# Swaps in an antibody Fv against a metal-sensing transcriptional repressor

Target, a metal-sensing transcriptional repressor from Actinomycetota: MKGKTAVAKNSHALEDQEQLDAVIKRMKRAQGQVAAVVRMLEEGRSCEEVVHQMAAVGKAVNTAAFTLISASLKECLIEDGRDLDQTTEKLQKLFLSLA

Starting Fv, with heavy (HC) and light (LC) chains each numbered sequentially: VH: EVQLVESGGGLVQPGGSLRLSCAASGYTFDDYFINWVRQAPGKGLEWVGRIFPDFDDTQYSGKFKGRFTISADTSKNTAYLQMNSLRAEDTAVYYCARGDSDFEPSLDVWGQGTLVTVSS VL: DIQMTQSPSSLSASVGDRVTITCRSSQSITDKYPFGSLEWYQQKPGKAPKLLIYKASTLQSGVPSRFSGSGSGTDFTLTISSLQPEDFATYYCFQSDVLTATFGQGTKVEIK

Co-folded model of the target and the binder:
């Protein structure tokens, strides 16, 4: 039985339009949240209020990234199930980079 | 078909508590806001607040601060409005409404509403 | 935060009339945040509100083309080009962004 001998590169744009649109919309919201944080700082809002909103920005970006990673993993598994270990390892590294 | 169904309305005494439910179906619950909007008899619409269920991000109108809490259970595709220390002016029809994560649009699908009456 | 004021509070009109409702915000909406939205809702007695227009001028799917929205900054307008019997209702403007949301007080359109 012949195994795959070349190192696979897993670098394609997400093709699932519904998932891509969801990620884009979440990132557009995060952009607005950053603008709101800037305005809160300019207005002299309390440190506690500002930090809570900053935390919300972080959650928005991280959950969008998790959605992107999860959708990309699904597409890679559908397209090339033979190199599952390498694909999983690469996506695991991407996931951990969000920490 | 996207649907929202409110429940849990009824008669309650002043100072009491009530929890409303908004059961959602036909779409990916975690990807959309659930808003609560109320309307006192003969009055206009009043935004209460909203939740983004994926990470429990909530915003509230300042009028309800501290008395009303919005939550969601993503395993049941359901949002909740917990109302405490109820007053006569809280008598209203309560709607839930779905909104897109980018606010385009903000309230595209509405439930039928559930009536809350606060009376002795 | 942002206050929304509609004008007029009520109006009487006949079928076929052009109707114009205005909404003024206490702060600029379309320029303040990338995702601020100005929307228009129709409500008939005993019914849930229905979305007509979002992003000030984008018509929701299934809404008749006699409805149109315009405006930017602080001044917004809903226009019904030729009023129909089913258009007698109360109309609300609505602002939302990442921090908050607010309805206008409503405009009741009655048959003359």
């Amino acid at each position: 039985m012949k195994g795959k001998t070349a190192v696979a590169k897993n670098s394609h744009a997400l093709e699932d339009q519904e998932q891509l649109d969801a990620v884009i919309k979440r990132m557009k919201r995060a952009q607005g949240q950053v603008a709101a944080v800037v305005r809160m700082l300019e207005e002299g809002r309390s440190c506690e209020e500002v930090v809570h909103q900053m935390a919300a920005v972080g959650k928005a970006v991280n959950t969008a990234a998790f959605t992107l990673i999860s959708a990309s993993l699904k597409e890679c598994l559908i397209e090339d199930g033979r190199d599952l270990d390498q694909t999983t390892e690469k996506l695991q590294k991407l996931f951990l980079s969000l920490a | 078909e996207v649907q929202l169904v409110e429940s849990g309305g009824g008669l309650v005494q002043p100072g009491g508590s009530l929890r409303l439910s908004c059961a959602a179906s036909g779409y990916t619950f975690d990807d959309y806001f659930i808003n609560w909007v109320r309307q006192a008899p003969g009055k206009g619409l009043e935004w209460v607040g909203r939740i983004f269920p994926d990470f429990d991000d909530t915003q509230y109108s300042g009028k309800f601060k501290g008395r009303f809490t919005i939550s969601a259970d993503t395993s049941k595709n359901t949002a909740y409005l917990q109302m405490n220390s109820l007053r006569a002016e809280d008598t209203a029809v309560y709607y839930c409404a779905r909104g897109d994560s980018d606010f385009e649009p903000s309230l595209d699908v509405w439930g039928q509403g559930t009536l809350v009456t606060v009376s002795s | 935060d942002i206050q929304m004021t509609q004008s007029p509070s009520s109006l009487s009109a006949s079928v076929g009339d052009r109707v114009t409702i205005t909404c003024r915000s206490s702060q600029s909406i379309t320029d303040k945040y990338p995702f601020g939205s100005l929307e228009w809702y129709q409500q008939k007695p005993g019914k849930a509100p229905k979305l007509l227009i979002y992003k000030a001028s984008t018509l929701q799917s299934g809404v008749p083309s006699r409805f149109s929205g315009s405006g930017s900054g602080t001044d917004f307008t809903l226009t019904i080009s030729s009023l129909q019997p089913e258009d007698f209702a109360t109309y609300y403007c609505f602002q939302s962004d990442v921090l908050t949301a607010t309805f206008g007080q409503g405009t009741k359109v009655e048959i003359k």

All structures and outcomes here were predicted by computation, and none was measured.

## Trial 1

HC D102P was predicted to impair binding severely. Asp102, in CDR-H3, had packed against target Lys25, and the variant yielded no reliable pose. Proline removed a charge suited to lysine and restricted the backbone, either of which could have unsettled the loop.

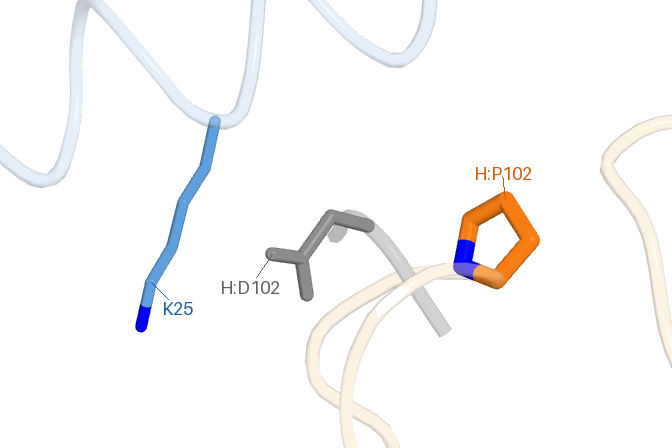
HC D102P overlaid on the earlier pose near target Lys25, with the old side chain gray, the new one orange and target residues blue. Dashes in these pictures mark polar contacts in a single prediction; the text goes by what most predictions agree on, which may be fewer bonds.

## Trial 2

HC D31Y + LC L99I left the predicted hold on the target looser than the incumbent's. HC Asp31 (CDR-H1) had formed a salt bridge with target Arg26, and LC Leu99 (CDR-L3) had rested on target Ala36 and Gln53. The variant could not be placed confidently; the lost charge or isoleucine's earlier branching may have been responsible.

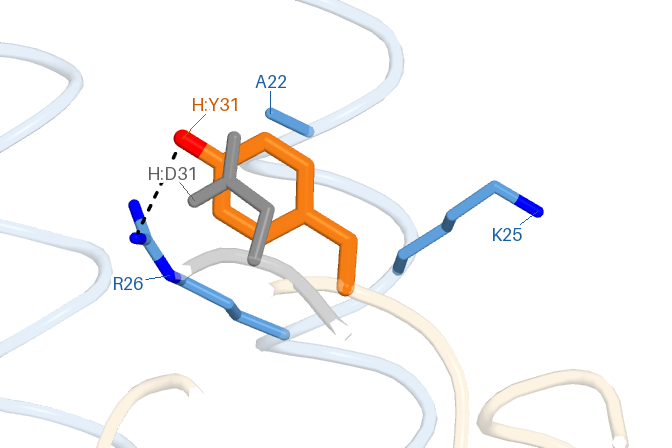
HC D31Y with target Ala22, Lys25 and Arg26.

## Trial 3

With HC D54E + HC S101D + LC Y33D in place, the binder was predicted to fall far short of the incumbent. HC Asp54 (CDR-H2) had paired with target Arg26, while HC Ser101 had grazed target Lys25, Arg26 and Arg29, and LC Tyr33 target Gly32. Extra acids might have suited this basic surface, but no dependable pose emerged to explain the result.

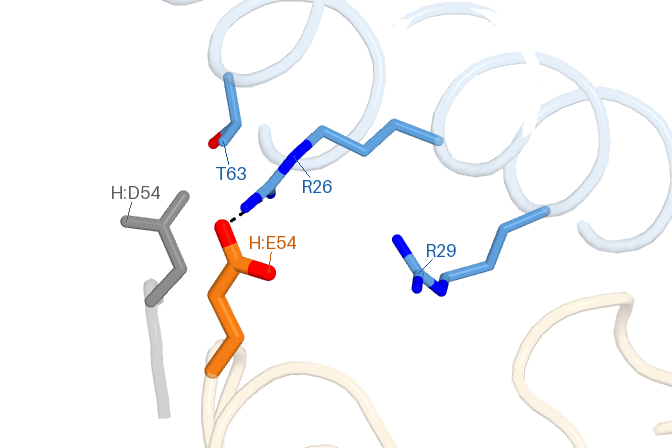
HC D54E with target Arg26, Arg29 and Thr63.

## Trial 4

Variant HC D30E + HC F52Y behaved as a compromised binder in the prediction. Asp30 had only brushed target Arg26, whereas Phe52 (CDR-H2) had packed against both Arg26 and Arg29. The new pose was too uncertain to show whether the longer acid or the added hydroxyl mattered.

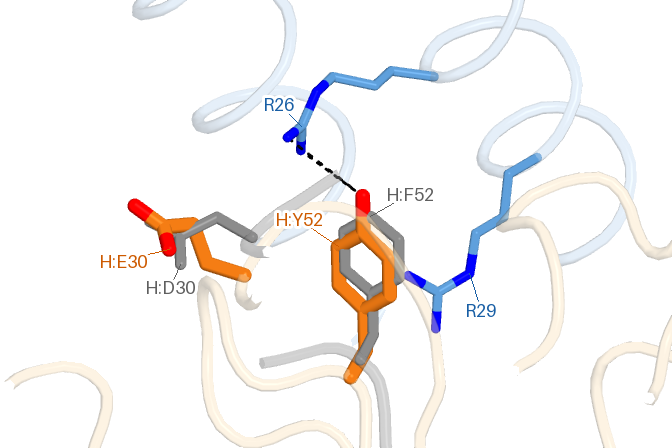
HC F52Y and HC D30E with target Arg26 and Arg29.

## Trial 5

For HC F55D, the predicted binding outlook was positive. Phe55, in CDR-H2, had lain against target Lys59, Ala60 and Thr63. Aspartate kept the Lys59 packing and added a backbone hydrogen bond there, plus a salt bridge to target Arg29. HC Asp30 also gained a backbone hydrogen bond to target Arg26. A small acid apparently suited the space between Arg29 and Lys59 better than a ring, and this design became the incumbent.

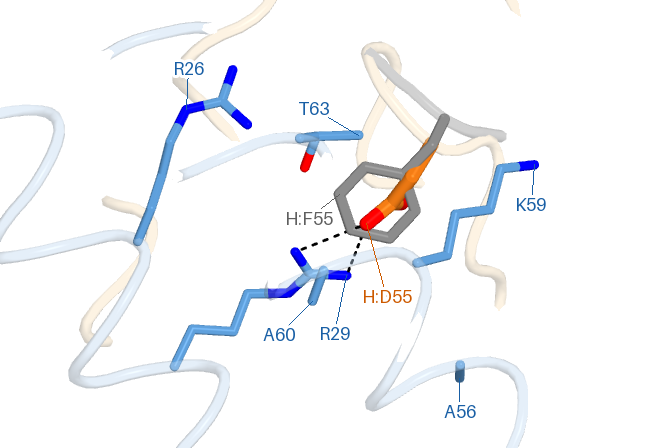
HC F55D with target Arg26, Arg29, Ala56, Lys59, Ala60 and Thr63.

## Trial 6

HC D54E + HC T58I sharply weakened predicted binding. Glu54 kept the salt bridge to target Arg26 and reached Thr63, while position 58 made no lasting contact either way. However, HC Asp30 and Phe52 lost contacts with Arg26, and HC Asp102 its packing on target Lys25. The longer acid may have displaced its neighbours.

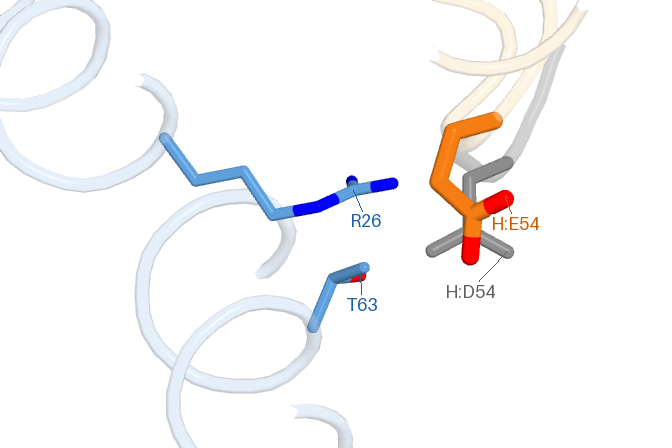
HC D54E with target Arg26 and Thr63.

## Trial 7

HC F33W + HC D55F + LC T30S left the modelled grip much looser, with no trustworthy pose. The swaps enlarged a CDR-H1 ring that had packed on target Arg29, removed Asp55's salt bridge to that arginine, and altered an LC position with no steady contact. Crowding and lost charge around Arg29 were both plausible causes.

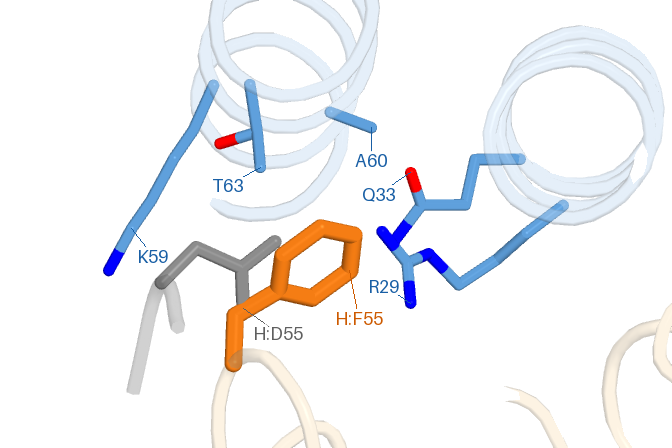
HC D55F with target Arg29, Gln33, Lys59, Ala60 and Thr63.

## Trial 8

With LC P34L + LC D97K in place, the binder was expected to underperform the incumbent badly. Pro34 (CDR-L1) had sat against target Gly32 and Ala35, and Asp97 (CDR-L3) had paired with target Arg39. No clear pose was found. Lysine could have repelled the arginine, and losing proline could have loosened CDR-L1.

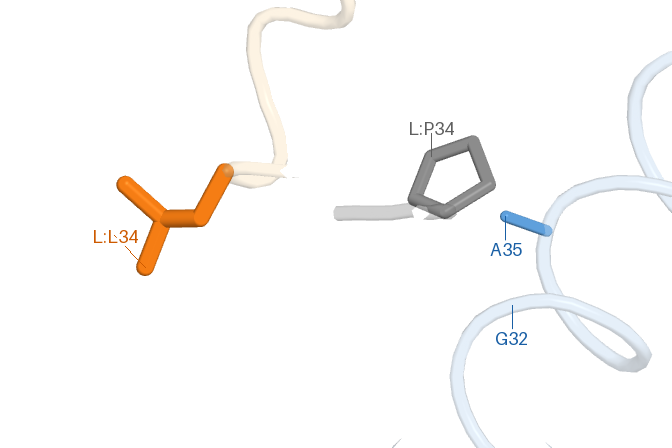
LC P34L overlaid on the earlier pose near target Gly32 and Ala35.

## Trial 9

Variant HC D55F + LC T58S was modelled as a poorer binder. Phe55 returned to target Lys59, Ala60 and Thr63 without the salt bridge to Arg29. HC Arg50 now lay close to Arg29, a like charge, and HC Phe52 lost its packing. LC position 58 made no steady contact, so the result supported the case for aspartate at HC 55.

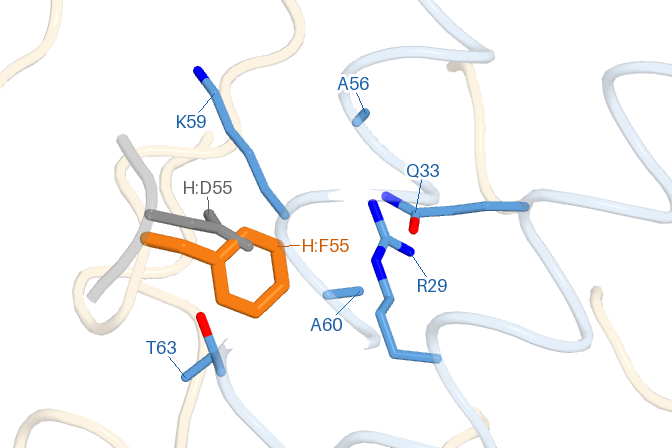
HC D55F with target Arg29, Gln33, Ala56, Lys59, Ala60 and Thr63.

## Trial 10

For HC T58I + LC Y33D + LC V98M, the computed outlook was favorable. LC Asp33 (CDR-L1) formed a salt bridge with target Arg39, where tyrosine had only skimmed Gln31. LC Met98 covered target Gly32 and Gln33 as valine had, and HC Ile58 lightly touched target His52 and Gln53.

The pose shifted, giving hydrogen bonds from HC Asp54 to target Thr63 and from HC Asp55 to target Gln33, at the cost of some contacts with Arg26 and Arg29. The new salt bridge plausibly helped, though no swap was isolated. All three were carried into the new incumbent.

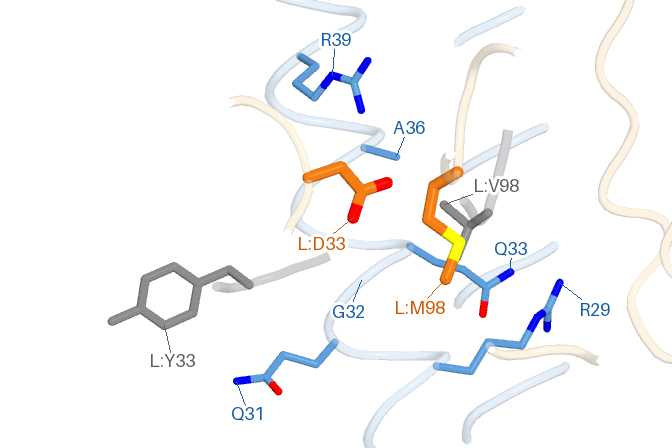
LC V98M and LC Y33D with target Arg29, Gln31, Gly32, Gln33, Ala36 and Arg39.

## Trial 11

HC F52L was expected to cut binding substantially. Leucine still packed on target Arg29, although a salt bridge between HC Lys65 and target Glu49 disappeared. A flat ring may have fitted the arginine better, but the contacts did not explain so large a drop.

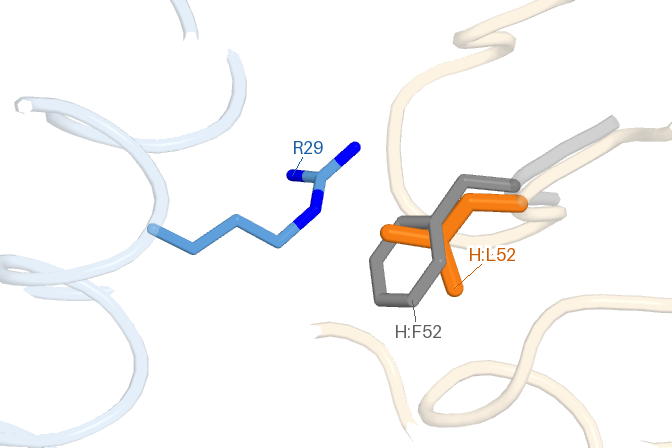
HC F52L with target Arg29.

## Trial 12

LC L99F loosened the predicted hold relative to the incumbent. Phenylalanine kept leucine's contacts with target Ala36, Arg39 and Met40 and extended to Glu43 and Arg45, but LC Asp33 lost its salt bridge to Arg39. The added bulk seemed to cost more than the wider contact returned.

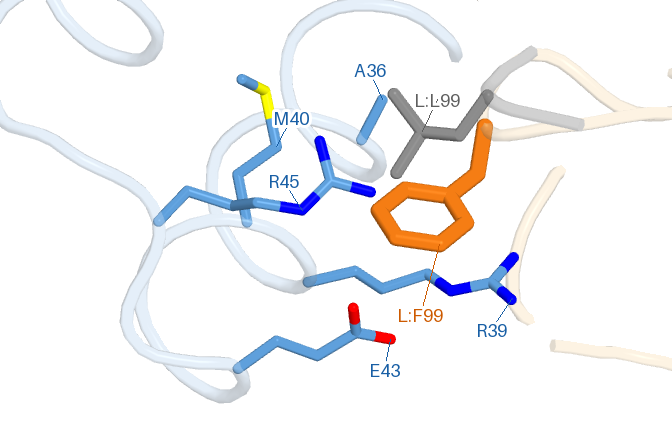
LC L99F with target Ala36, Arg39, Met40, Glu43 and Arg45.

## Trial 13

With LC L99M in place, the binder trailed the incumbent in the prediction. Methionine retained target Ala36 and Arg39 but missed Met40, and the HC Lys65 bridge to target Glu49 was lost. Since both a ring and a flexible chain fared worse, leucine's particular shape appeared to matter.

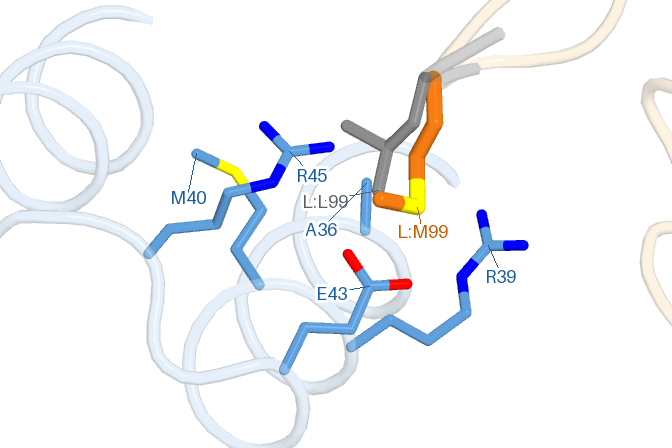
LC L99M with target Ala36, Arg39, Met40, Glu43 and Arg45.

## Trial 14

Variant HC D31A + HC Q59N + LC D97E behaved as a heavily compromised binder in the model. LC Glu97 preserved the salt bridge to target Arg39, but HC Ala31 gave up the one to Arg26, and the shorter HC Asn59 lost the hydrogen bond to target Gln53. HC Asp54 also left target Thr63. These polar losses likely added up.

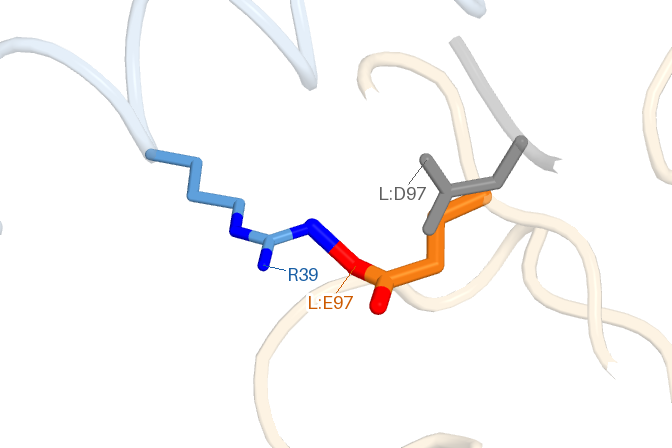
LC D97E with target Arg39.

## Trial 15

For HC D57G + LC D33N, the predicted outlook was negative. HC Asp57 (CDR-H2) had held target Arg29 by a salt bridge and Gln33 and Gln53 by hydrogen bonds; glycine made only glancing contact. Neutral LC Asn33 merely grazed target Arg39. Two salt bridges thus went with little in return, and their shares could not be separated.

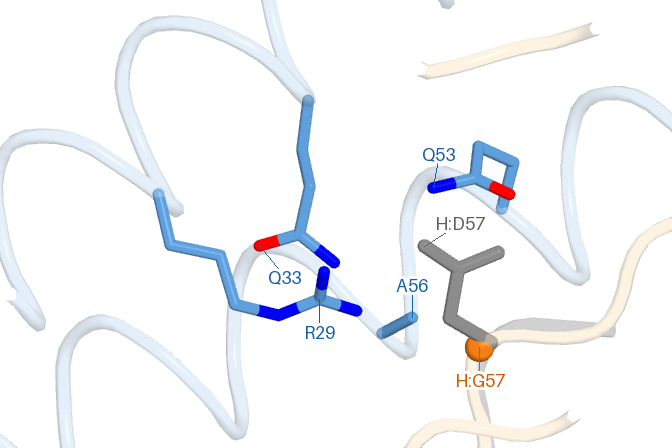
HC D57G with target Arg29, Gln33, Gln53 and Ala56.

## Trial 16

HC D54E + LC M98V was predicted to reduce binding. HC Glu54 kept the hydrogen bond to target Thr63 and added contacts with Lys59. LC Val98 stayed on target Gly32 but traded Gln33 for Ala36, and LC Phe35 left target Lys28. With gains alongside losses, the contacts gave no clear explanation.

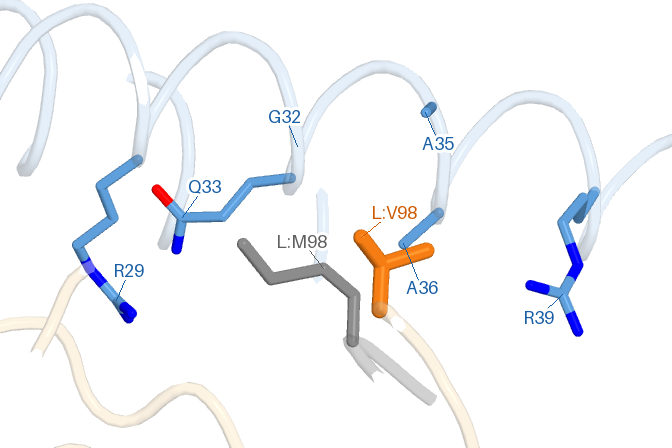
LC M98V with target Arg29, Gly32, Gln33, Ala35, Ala36 and Arg39.

## Trial 17

HC D55Y + LC M98V left the computed hold far looser. HC Tyr55 replaced the salt bridge to target Arg29 with a hydrogen bond and lost the bond to Gln33, while LC Val98 kept methionine's partners. HC Asp57 and Gln59 lost their bonds to target Gln53, and HC Lys65 its bridge to Glu49. A ring at 55 again looked the likelier cause.

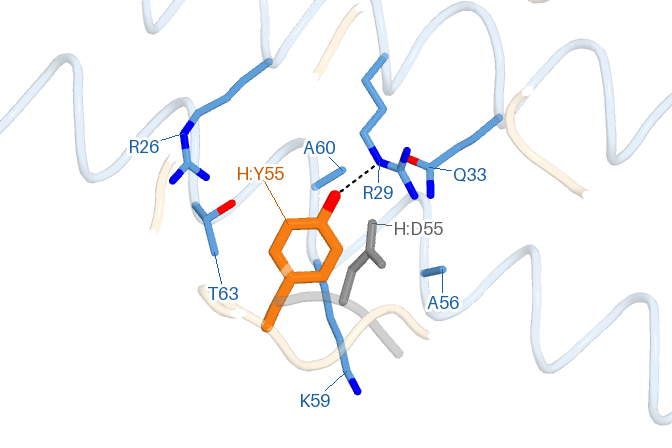
HC D55Y with target Arg26, Arg29, Gln33, Ala56, Lys59, Ala60 and Thr63.

## Trial 18

With HC F33Y + HC D57W in place, the binder was predicted to outperform the incumbent. Tyr33, like phenylalanine, only brushed target Arg29. Trp57 surrendered aspartate's salt bridge and hydrogen bonds but spread across target Gln33, Ala36, Val37, Gln53 and Ala56. The hydrogen bond to Gln53 from HC Gln59 gave way to a backbone one from HC Ile58. Covering this partly nonpolar patch plausibly drove the gain, although the swaps were not tested apart. Both were kept.

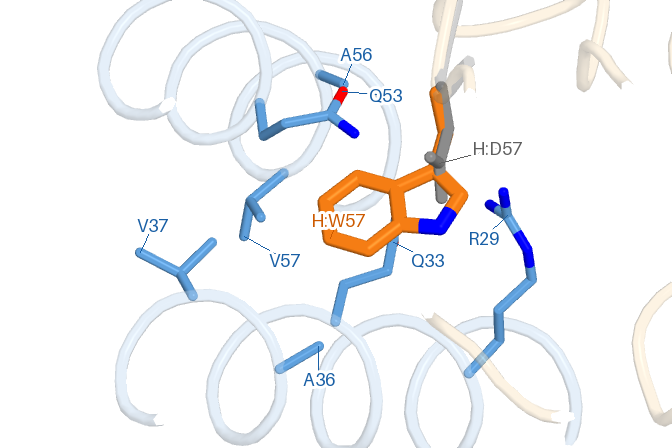
HC D57W with target Arg29, Gln33, Ala36, Val37, Gln53, Ala56 and Val57.

## What the predictions favored

The best design overall came from trial 18 and carried HC F33Y + F55D + D57W + T58I and LC Y33D + V98M. Its predicted binding was far better than the start's, with a confidently modelled interface.

Final sequences: VH: EVQLVESGGGLVQPGGSLRLSCAASGYTFDDYYINWVRQAPGKGLEWVGRIFPDDDWIQYSGKFKGRFTISADTSKNTAYLQMNSLRAEDTAVYYCARGDSDFEPSLDVWGQGTLVTVSS VL: DIQMTQSPSSLSASVGDRVTITCRSSQSITDKDPFGSLEWYQQKPGKAPKLLIYKASTLQSGVPSRFSGSGSGTDFTLTISSLQPEDFATYYCFQSDMLTATFGQGTKVEIK

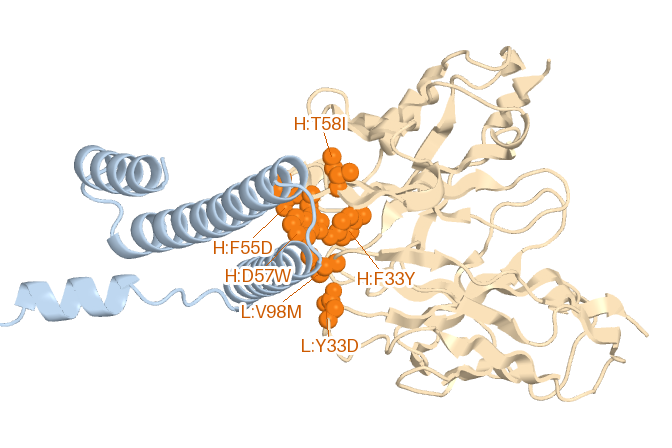
The final complex, with the target pale blue, the binder pale orange and side chains that differ from the start as orange spheres.

The predictions favored acids facing the basic residues of the target's helices: HC Asp31 at Arg26, HC Asp55 at Arg29, HC Asp100 and Asp102 at Lys25, and LC Asp33 at Arg39. HC Asp54 supplied a hydrogen bond to target Thr63.

Between these, they favored well-fitted hydrophobic side chains: HC Phe52 on target Arg29, HC Trp57 over Ala36, Val37 and Ala56, and LC Leu99 on Ala36 and Met40. LC Phe35 and Met98 covered the surface around target Gly32.

They argued against proline at HC 102, leucine at HC 52, rings at HC 55 and replacing LC Leu99. Glutamate at HC 54 fared poorly each time, though always alongside other swaps. Giving up an acid was favored only at HC 57, where broad packing took its place.